# Tuning a nanobody against an ABM domain protein

The target was an ABM domain-containing protein from Erythrobacteraceae, and the sequence used may represent just one domain. The binder was a 117-residue nanobody, numbered here sequentially along its chain rather than by an antibody scheme.

Target sequence: MAIRVVYDMIAQDGQGQAFAAALADLASTIRALPGSDGVDILRKQDNADQFLFIENWPSDQAYADASQLVPKTAFAPLKPLLGGPPARSVYETL

Starting nanobody: QVQLQESGGGLVEAGGSLRLSCLGSGLVSLILVYGWFRQAPGKEREFVASIDTDDGETNYADSVKGRFTISRDNAKNTVYLQMSSLKPEDTAVYYCAGFLSAHRLVWGQGTQVTVSS

Here is the predicted structure of the unmutated complex.
Amino acid sequence: MAIRVVYDMIAQDGQGQAFAAALADLASTIRALPGSDGVDILRKQDNADQFLFIENWPSDQAYADASQLVPKTAFAPLKPLLGGPPARSVYETL
Amino acid sequence: QVQLQESGGGLVEAGGSLRLSCLGSGLVSLILVYGWFRQAPGKEREFVASIDTDDGETNYADSVKGRFTISRDNAKNTVYLQMSSLKPEDTAVYYCAGFLSAHRLVWGQGTQVTVSS
């Protein structure tokens, strides 16, 4: 069953532009993984520091398998820009 | 430019062992994670094992934990998959994958492993 892995993220105050650039780089990593159906990055219209990072996968198994190829360094540029822990949710597509 | 080439596949009886090799050539310093995947006939390619080139951290699929070991020889630019206690359900084409710093995934051509009962 196709899924969307949704991360709700907030950048440190005033760091939204740097955060968006770091998310674009992370999205390039995720899009290169086997089985990825793409990534959407959304910025909240009324808060330049708040984002959704949405990974599209054809199944839970595809996501679990591909995540094993993500290098540890993929998250390093993002960590110092976080204003708090990301909220992670997984949705099934209907 | 990075290339990966698998070797070491073959026919083995159940309970036996094989060691697969993945030789990297070209700009191998770009490889951040090596992985082994396998694909049985009529099935999707599935994860087997991975090793991070920075700290050597390894991960395994549940179906192979305790039976398979991934390791790396930096001097030879080679990653190994030591397979032990092989079962007929391990029969597949085994692929080496490399995830590069340039956001690219490179695959080898595959090596056939056949486990007879």
């Amino acid at each position: 069953m196709a899924i969307r892995v949704v991360y709700d993220m907030i950048a440190q105050d005033g760091q939204g532009q740097a955060f968006a650039a770091a998310l674009a780089d992370l999205a390039s990593t995720i899009r290169a993984l086997p089985g990825s159906d793409g990534v959407d990055i959304l910025r909240k219209q009324d808060n330049a520091d708040q984002f959704l990072f949405i990974e599209n996968w054809p199944s839970d198994q595809a996501y679990a398998d591909a995540s094993q190829l993500v290098p540890k360094t993929a998250f390093a540029p993002l960590k110092p820009l976080l204003g708090g822990p990301p909220a992670r949710s997984v949705y099934e597509t209907l | 430019q990075v290339q990966l080439q698998e070797s070491g596949g073959g026919l083995v009886e159940a309970g036996g062992s094989l060691r697969l090799s993945c030789l990297g050539s070209g700009l191998v310093s770009l490889i951040l994670v090596y992985g082994w995947f396998r694909q049985a006939p009529g099935k999707e390619r599935e994860f087997v094992a991975s090793i991070d080139t920075d700290d050597g951290e390894t991960n395994y699929a549940d179906s192979v934990k305790g039976r398979f070991t991934i390791s790396r020889d930096n001097a030879k630019n080679t990653v190994y998959l030591q397979m032990s206690s092989l079962k007929p359900e391990d029969t597949a084409v085994y692929y080496c994958a490399g995830f590069l710093s340039a956001h690219r995934l490179v695959w080898g051509q595959g090596t056939q492993v056949t486990v007879s009962s």

The site spanned two stretches of the target. One ran from helix residues D25, S28, T29 and A32 into loop residues L33 and P34. The other held D65, Q68, L69, V70, P71 and K72.

At the start, the nanobody's CDR3 lay along the first stretch, CDR1 packed against target L69 and P71, and CDR2 met target Q68 and K72. Framework residues F37, F47 and W107 added packing around target P34, D65, Q68 and L69.

All structures and binding effects here are model predictions, not experimental findings. A script chose the mutations, applying each set to the best design so far.

## 1. G56D, F99Y and H103K

The first variant combined G56D in CDR2 with F99Y and H103K in CDR3. The predicted call was stronger binding.

Binder Y99 kept the phenylalanine's packing on target T29, A32, L33 and P71, and added a hydrogen bond to the T29 backbone. H103 had hydrogen-bonded to target D25 and T29. The positively charged K103 formed a salt bridge with D25 and hydrogen bonds to its backbone and to S28. Binder D56 made no steady contact, and E57 stopped packing on target K72.

The new polar contacts plausibly helped, though no single mutation could be credited. All three were carried forward.

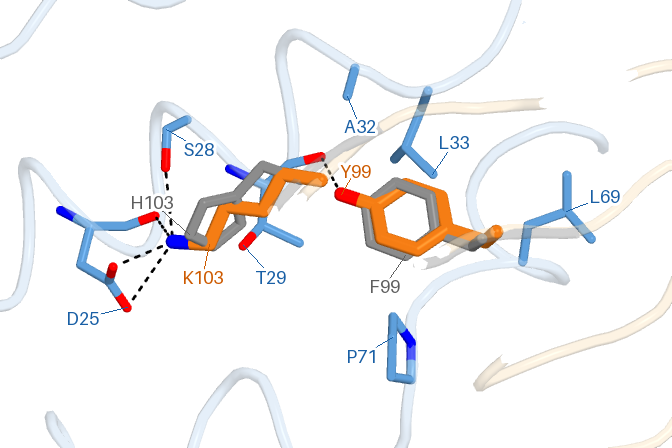
F99Y and H103K near target D25, S28, T29 and P71, with old side chains in gray, new ones in orange and target residues in blue. Each close-up shows one of several predicted models, with close polar atoms joined by dashes; the discussion ignores those that don't recur across predictions.

## 2. D54A, E57D, R104K and L105V

With D54A and E57D in CDR2 and R104K and L105V in CDR3, the nanobody was predicted to associate more readily than the best design so far.

The shorter binder D57 kept the salt bridge to target K72 and also packed against it, perhaps a snugger fit. Position 54 made no steady contact either way, and K104, like the arginine, only grazed target A32. V105 traded packing on target P34 for glancing contact with A32, P34 and L69. All four mutations were kept, with their individual effects unresolved.

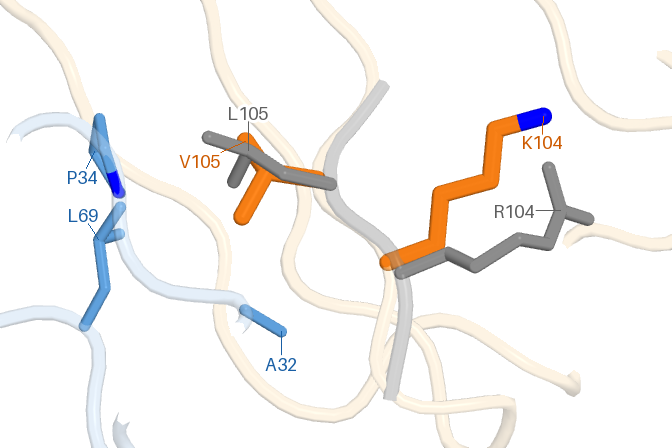
L105V and R104K beside target A32, P34 and L69.

## 3. Y99L, K103H and K104R

When CDR3 took on Y99L, K103H and K104R, its predicted engagement with the target was impaired.

Binder L99 still packed on target T29 and P71, but lost A32, L33 and the backbone hydrogen bond. H103 hydrogen-bonded to target D25 and T29 without a salt bridge, while R104 only brushed A32. Binder D52 also stopped packing on target K72. The losses at 99 and 103 were the likeliest causes, and the variant was dropped.

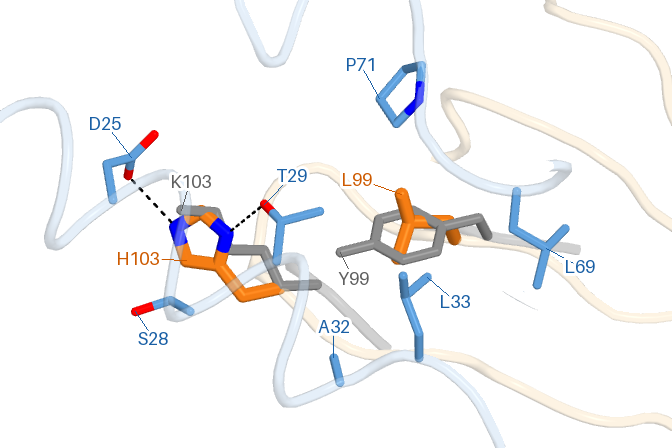
Y99L and K103H among target D25, S28, T29, A32, L33 and P71.

## 4. D55S, Y99R and K104I

D55S in CDR2, with Y99R and K104I in CDR3, appeared highly detrimental to predicted binding.

The variant could not be placed reliably on the target, so its contacts were unknown. Serine removed the charge that binder D55 had paired with target K72, and arginine put a charge where Y99 had lain on a largely nonpolar patch. Either could have been costly, and K104I could not be cleared. None was kept.

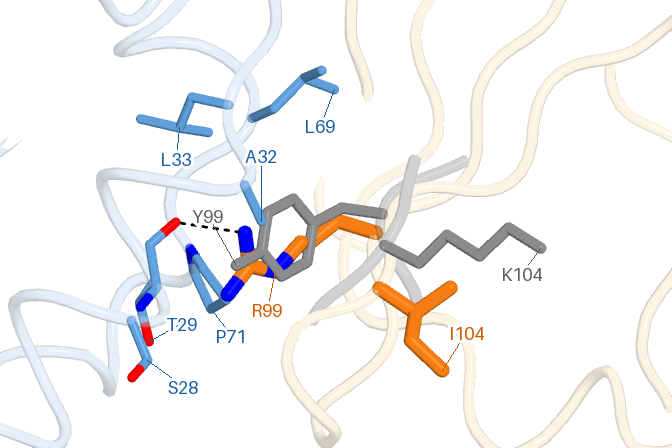
Y99R and K104I with target T29, A32, L33 and P71.

## 5. L30S, S101K, A102S and K103H

Next came L30S in CDR1 with S101K, A102S and K103H in CDR3. The prediction was much weaker binding.

Binder positions 30, 101 and 102 had no steady target contact before or after. H103 again gave up the salt bridge to target D25, hydrogen-bonding to D25 and T29 instead. Binder Y99 gained a hydrogen bond to target T29 but slipped off A32. The lost charge pair may have contributed, but contacts alone did not explain so large a fall. The set was discarded.

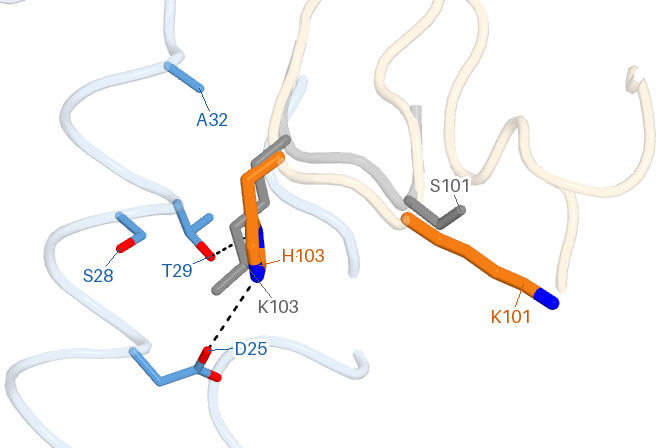
K103H and S101K near target D25, S28, T29 and A32.

## 6. Y99V

Carrying Y99V alone, the nanobody was predicted to bind less readily than the best design so far.

The small valine packed on target L69 and P71, leaving T29, A32 and L33 behind. Binder K103 also lost its hydrogen bonds to target S28 and the D25 backbone. This suggested that the tyrosine both bridged the two stretches of the site and helped position the rest of CDR3. Y99 stayed.

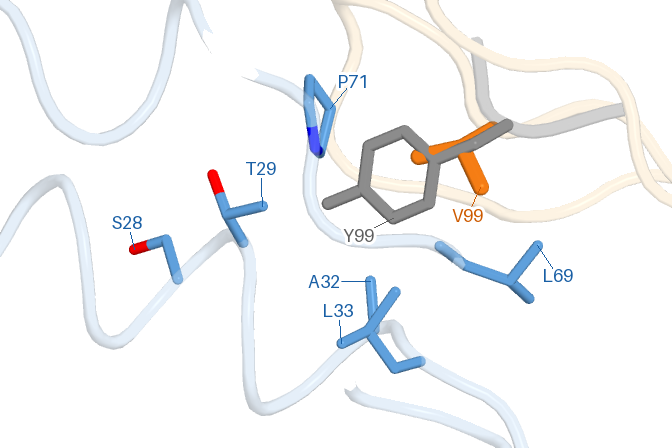
Y99V between target T29, A32, L33, L69 and P71.

## 7. Y34D, G35R and V105I

With Y34D and G35R in CDR1 and V105I in CDR3, modelled engagement was severely impaired.

No dependable complex emerged. The original binder residues had all touched target L69 only lightly. Two new charges near that greasy side chain, one replacing a tiny glycine, may have crowded the interface or disturbed the nanobody's own fold. Nothing was carried forward.

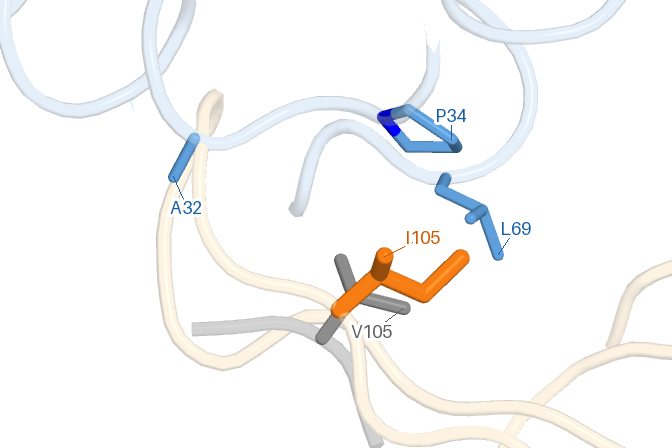
V105I near target A32, P34 and L69, with the variant laid onto the earlier design's pose.

## 8. L30S

On its own, L30S in CDR1 appeared beneficial to predicted binding.

Neither leucine nor serine made steady contact with the target, so the interface offered no explanation. An indirect effect on the loop's shape was possible. The result also suggested that variant 5 had suffered from its CDR3 mutations rather than this one. L30S joined the best design so far.

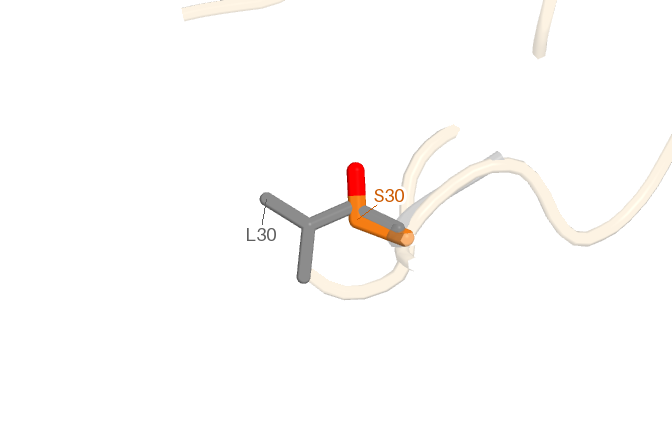
L30S, with no target residue close enough to be drawn.

## 9. Y34L, D57T and K103P

This variant put Y34L in CDR1, D57T in CDR2 and K103P in CDR3. The predicted verdict was a steep loss of binding.

Binder L34 lost the tyrosine's faint contact with target L69. T57 offered target K72 a hydrogen bond in place of a salt bridge and packing. P103, whose side chain cannot donate a hydrogen bond, merely skimmed target S28, T29 and A32 and left D25 behind. Weakening the charge pairing at both ends of the site probably hurt, and the set was rejected.

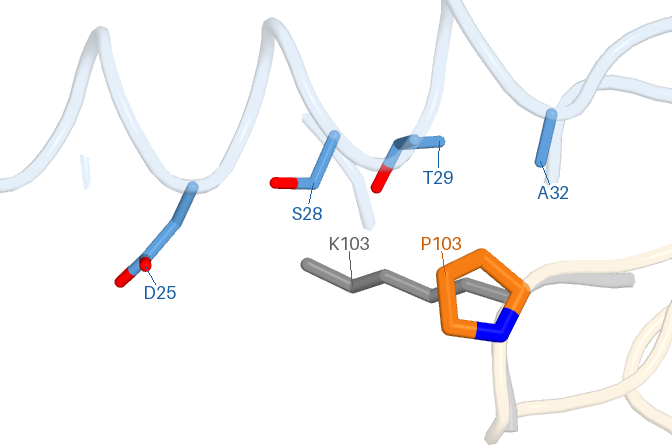
K103P facing target D25, S28, T29 and A32.

## 10. L32M

The L32M variant, mutated in CDR1, was predicted to associate about as readily as the best design so far.

Binder M32 packed on target P71 just as leucine had. Both side chains are nonpolar and similar in size, which probably made them interchangeable here. With no clear gain, L32 was retained.

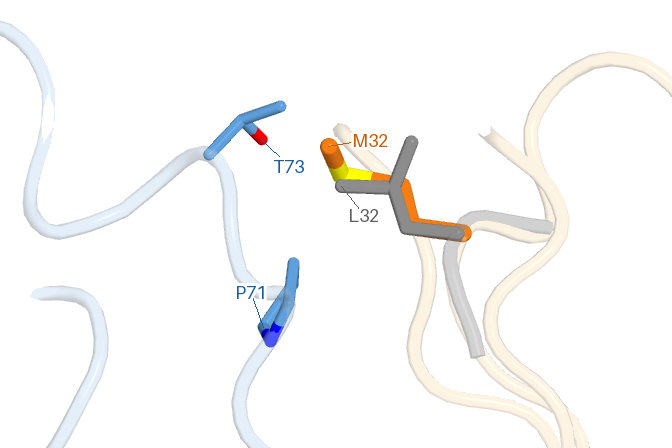
L32M next to target P71 and T73.

## 11. G35D, S50L, D55E and D57N

Once the binder took on G35D in CDR1 and S50L, D55E and D57N in CDR2, its expected engagement fell sharply.

Its position on the target was too uncertain to read contacts from. Leucine could not supply the side-chain hydrogen bond that binder S50 had made to the target Q68 backbone. Of the binder acids paired with target K72, one became longer and the other neutral. G35D again put a charge near target L69. The blame could not be apportioned, and all four were dropped.

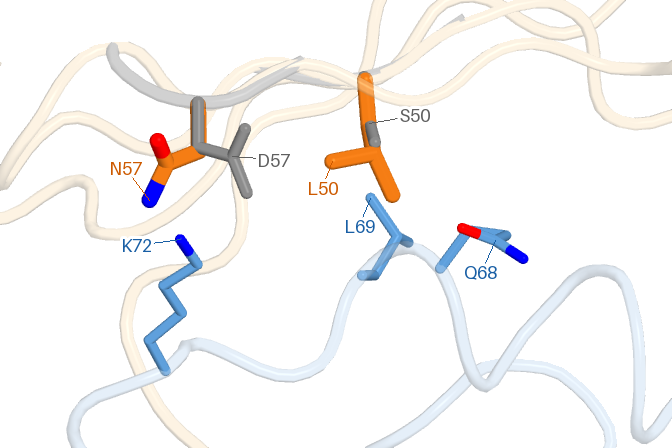
D57N and S50L near target Q68, L69 and K72, with the variant laid onto the earlier design's pose.

## 12. L32Y

L32Y in CDR1 appeared detrimental to modelled binding.

Binder Y32 still packed on target P71, so no lost contact accounted for the decline. A broad, rigid ring may have fitted less comfortably than leucine or methionine. L32 remained.

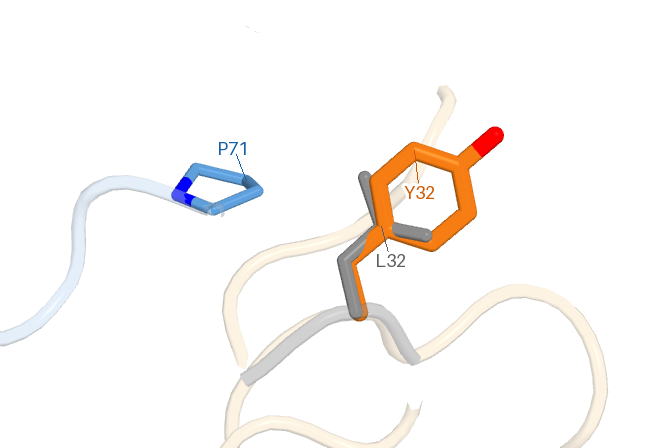
L32Y against target P71.

## 13. S50R

For S50R in CDR2, the predicted call was enhanced binding.

Binder R50 gave up the serine's hydrogen bond to the target Q68 backbone and packed against Q68 instead. Binder N59 gained a hydrogen bond to Q68, and K103 gained one to target T29. Arginine formed no salt bridge, so the benefit more likely came from its long side chain covering Q68 and its neighbors settling into place. S50R was carried forward.

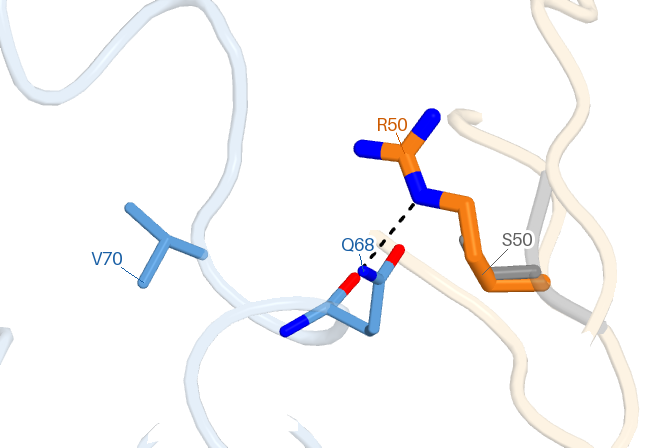
S50R beside target Q68 and V70.

## 14. G35L, R50Q, Y99E and K103R

Bearing G35L in CDR1, R50Q in CDR2, and Y99E and K103R in CDR3, the nanobody was predicted to bind far less readily.

No trustworthy binding arrangement was found. Binder E99 replaced the ring that had spanned target T29 to P71 with an acid, and Q50 shortened the side chain that had lain on target Q68. R103 at least preserved the positive charge. A third set replacing binder G35 had now failed, this time with an uncharged residue, hinting at a lack of room. The variant was set aside.

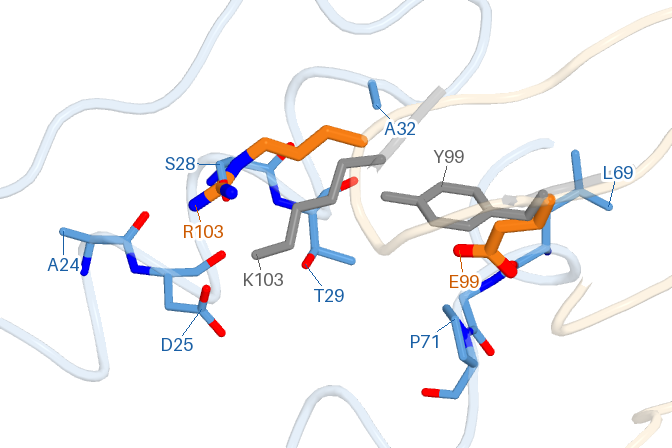
K103R and Y99E near target D25, S28, T29 and P71, with the variant laid onto the earlier design's pose.

## 15. L32I

With L32I in CDR1, predicted engagement was weakened.

Binder I32 kept the packing on target P71, but Y99 stopped packing on target T29. Isoleucine branches closer to the backbone than leucine or methionine, and may have nudged the tyrosine, which also rested on P71. Leucine was kept.

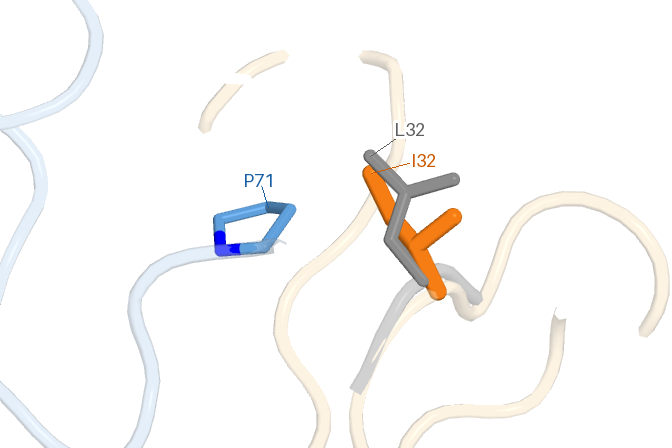
L32I alongside target P71.

## 16. Y99H

Y99H in CDR3 appeared unfavorable for predicted binding.

Binder H99 retained packing on target T29, L33 and P71 but lost A32, and its hydrogen bond went to the backbone of L69 instead of T29. Binder K103 lost its hydrogen bond to target S28. Like leucine and valine, histidine seemed too small to cover the whole patch. Y99 stayed.

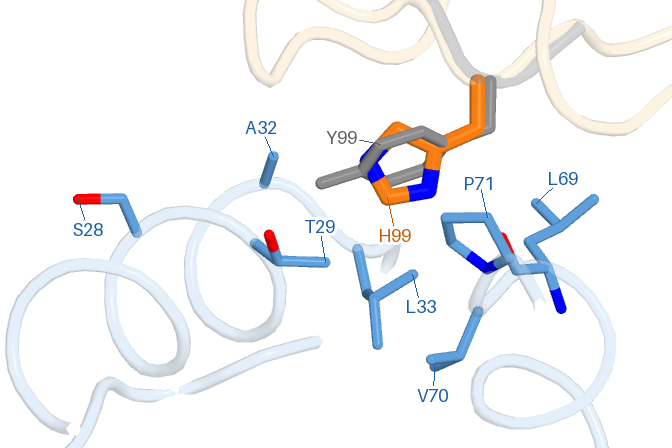
Y99H among target T29, A32, L33, L69 and P71.

## 17. K103T

K103T was tested alone in CDR3. The model's call was reduced binding.

Binder T103 still packed on target S28, but the salt bridge to D25 and the hydrogen bonds to D25, S28 and T29 were gone. This isolated change supported the idea that the position benefits from lysine's reach and charge. K103 was retained.

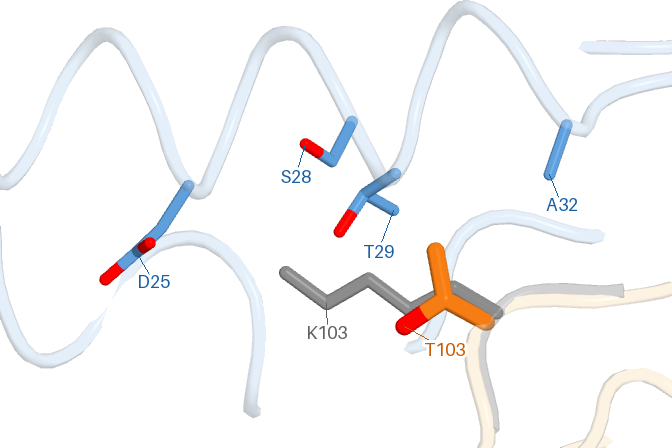
K103T opposite target D25, S28, T29 and A32.

## The best design

Variant 13 was the overall best, carrying L30S, S50R, D54A, G56D, E57D, F99Y, H103K, R104K and L105V. It was predicted to bind far better than the starting nanobody, with a confidently modelled interface.

Final sequence: QVQLQESGGGLVEAGGSLRLSCLGSGLVSSILVYGWFRQAPGKEREFVARIDTADDDTNYADSVKGRFTISRDNAKNTVYLQMSSLKPEDTAVYYCAGYLSAKKVVWGQGTQVTVSS

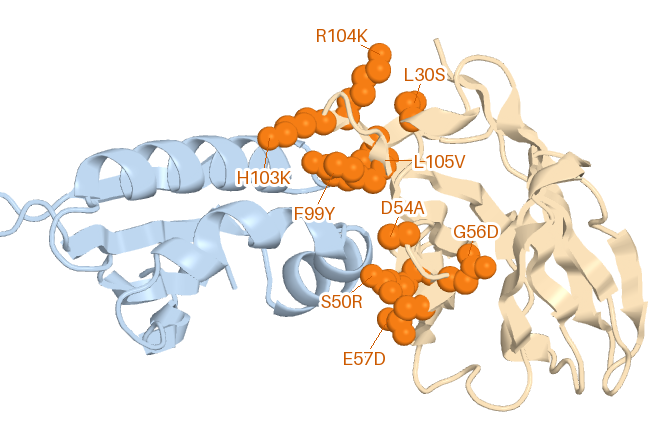
The final complex, with the target in pale blue, the binder in pale orange and side chains that differ from the start as orange spheres.

## What this target wants from a binder

The predictions favored a nonpolar center flanked by charge pairs. At binder position 99, tyrosine covered target T29, A32, L33 and P71 and hydrogen-bonded to the T29 backbone. Leucine or methionine at binder 32 suited target P71. Binder V33, F37, F47, V105 and W107 completed the packing around target P34, D65, Q68, L69 and P71, though most were never varied.

On one flank, the predictions favored lysine at binder 103, facing target D25, S28 and T29. On the other, binder D55 and D57 paired with target K72 while D52 held its backbone, although no acid was tested alone. Arginine at binder 50 suited target Q68, and serine was preferred to leucine at binder 30 for reasons the contacts did not reveal.

The predictions argued against smaller side chains at binder 99, tyrosine or isoleucine at 32, and losing the charge at 103. Charges at 99, replacements for Y34 or G35, and neutral residues at 55 or 57 also looked risky, but appeared only alongside other mutations.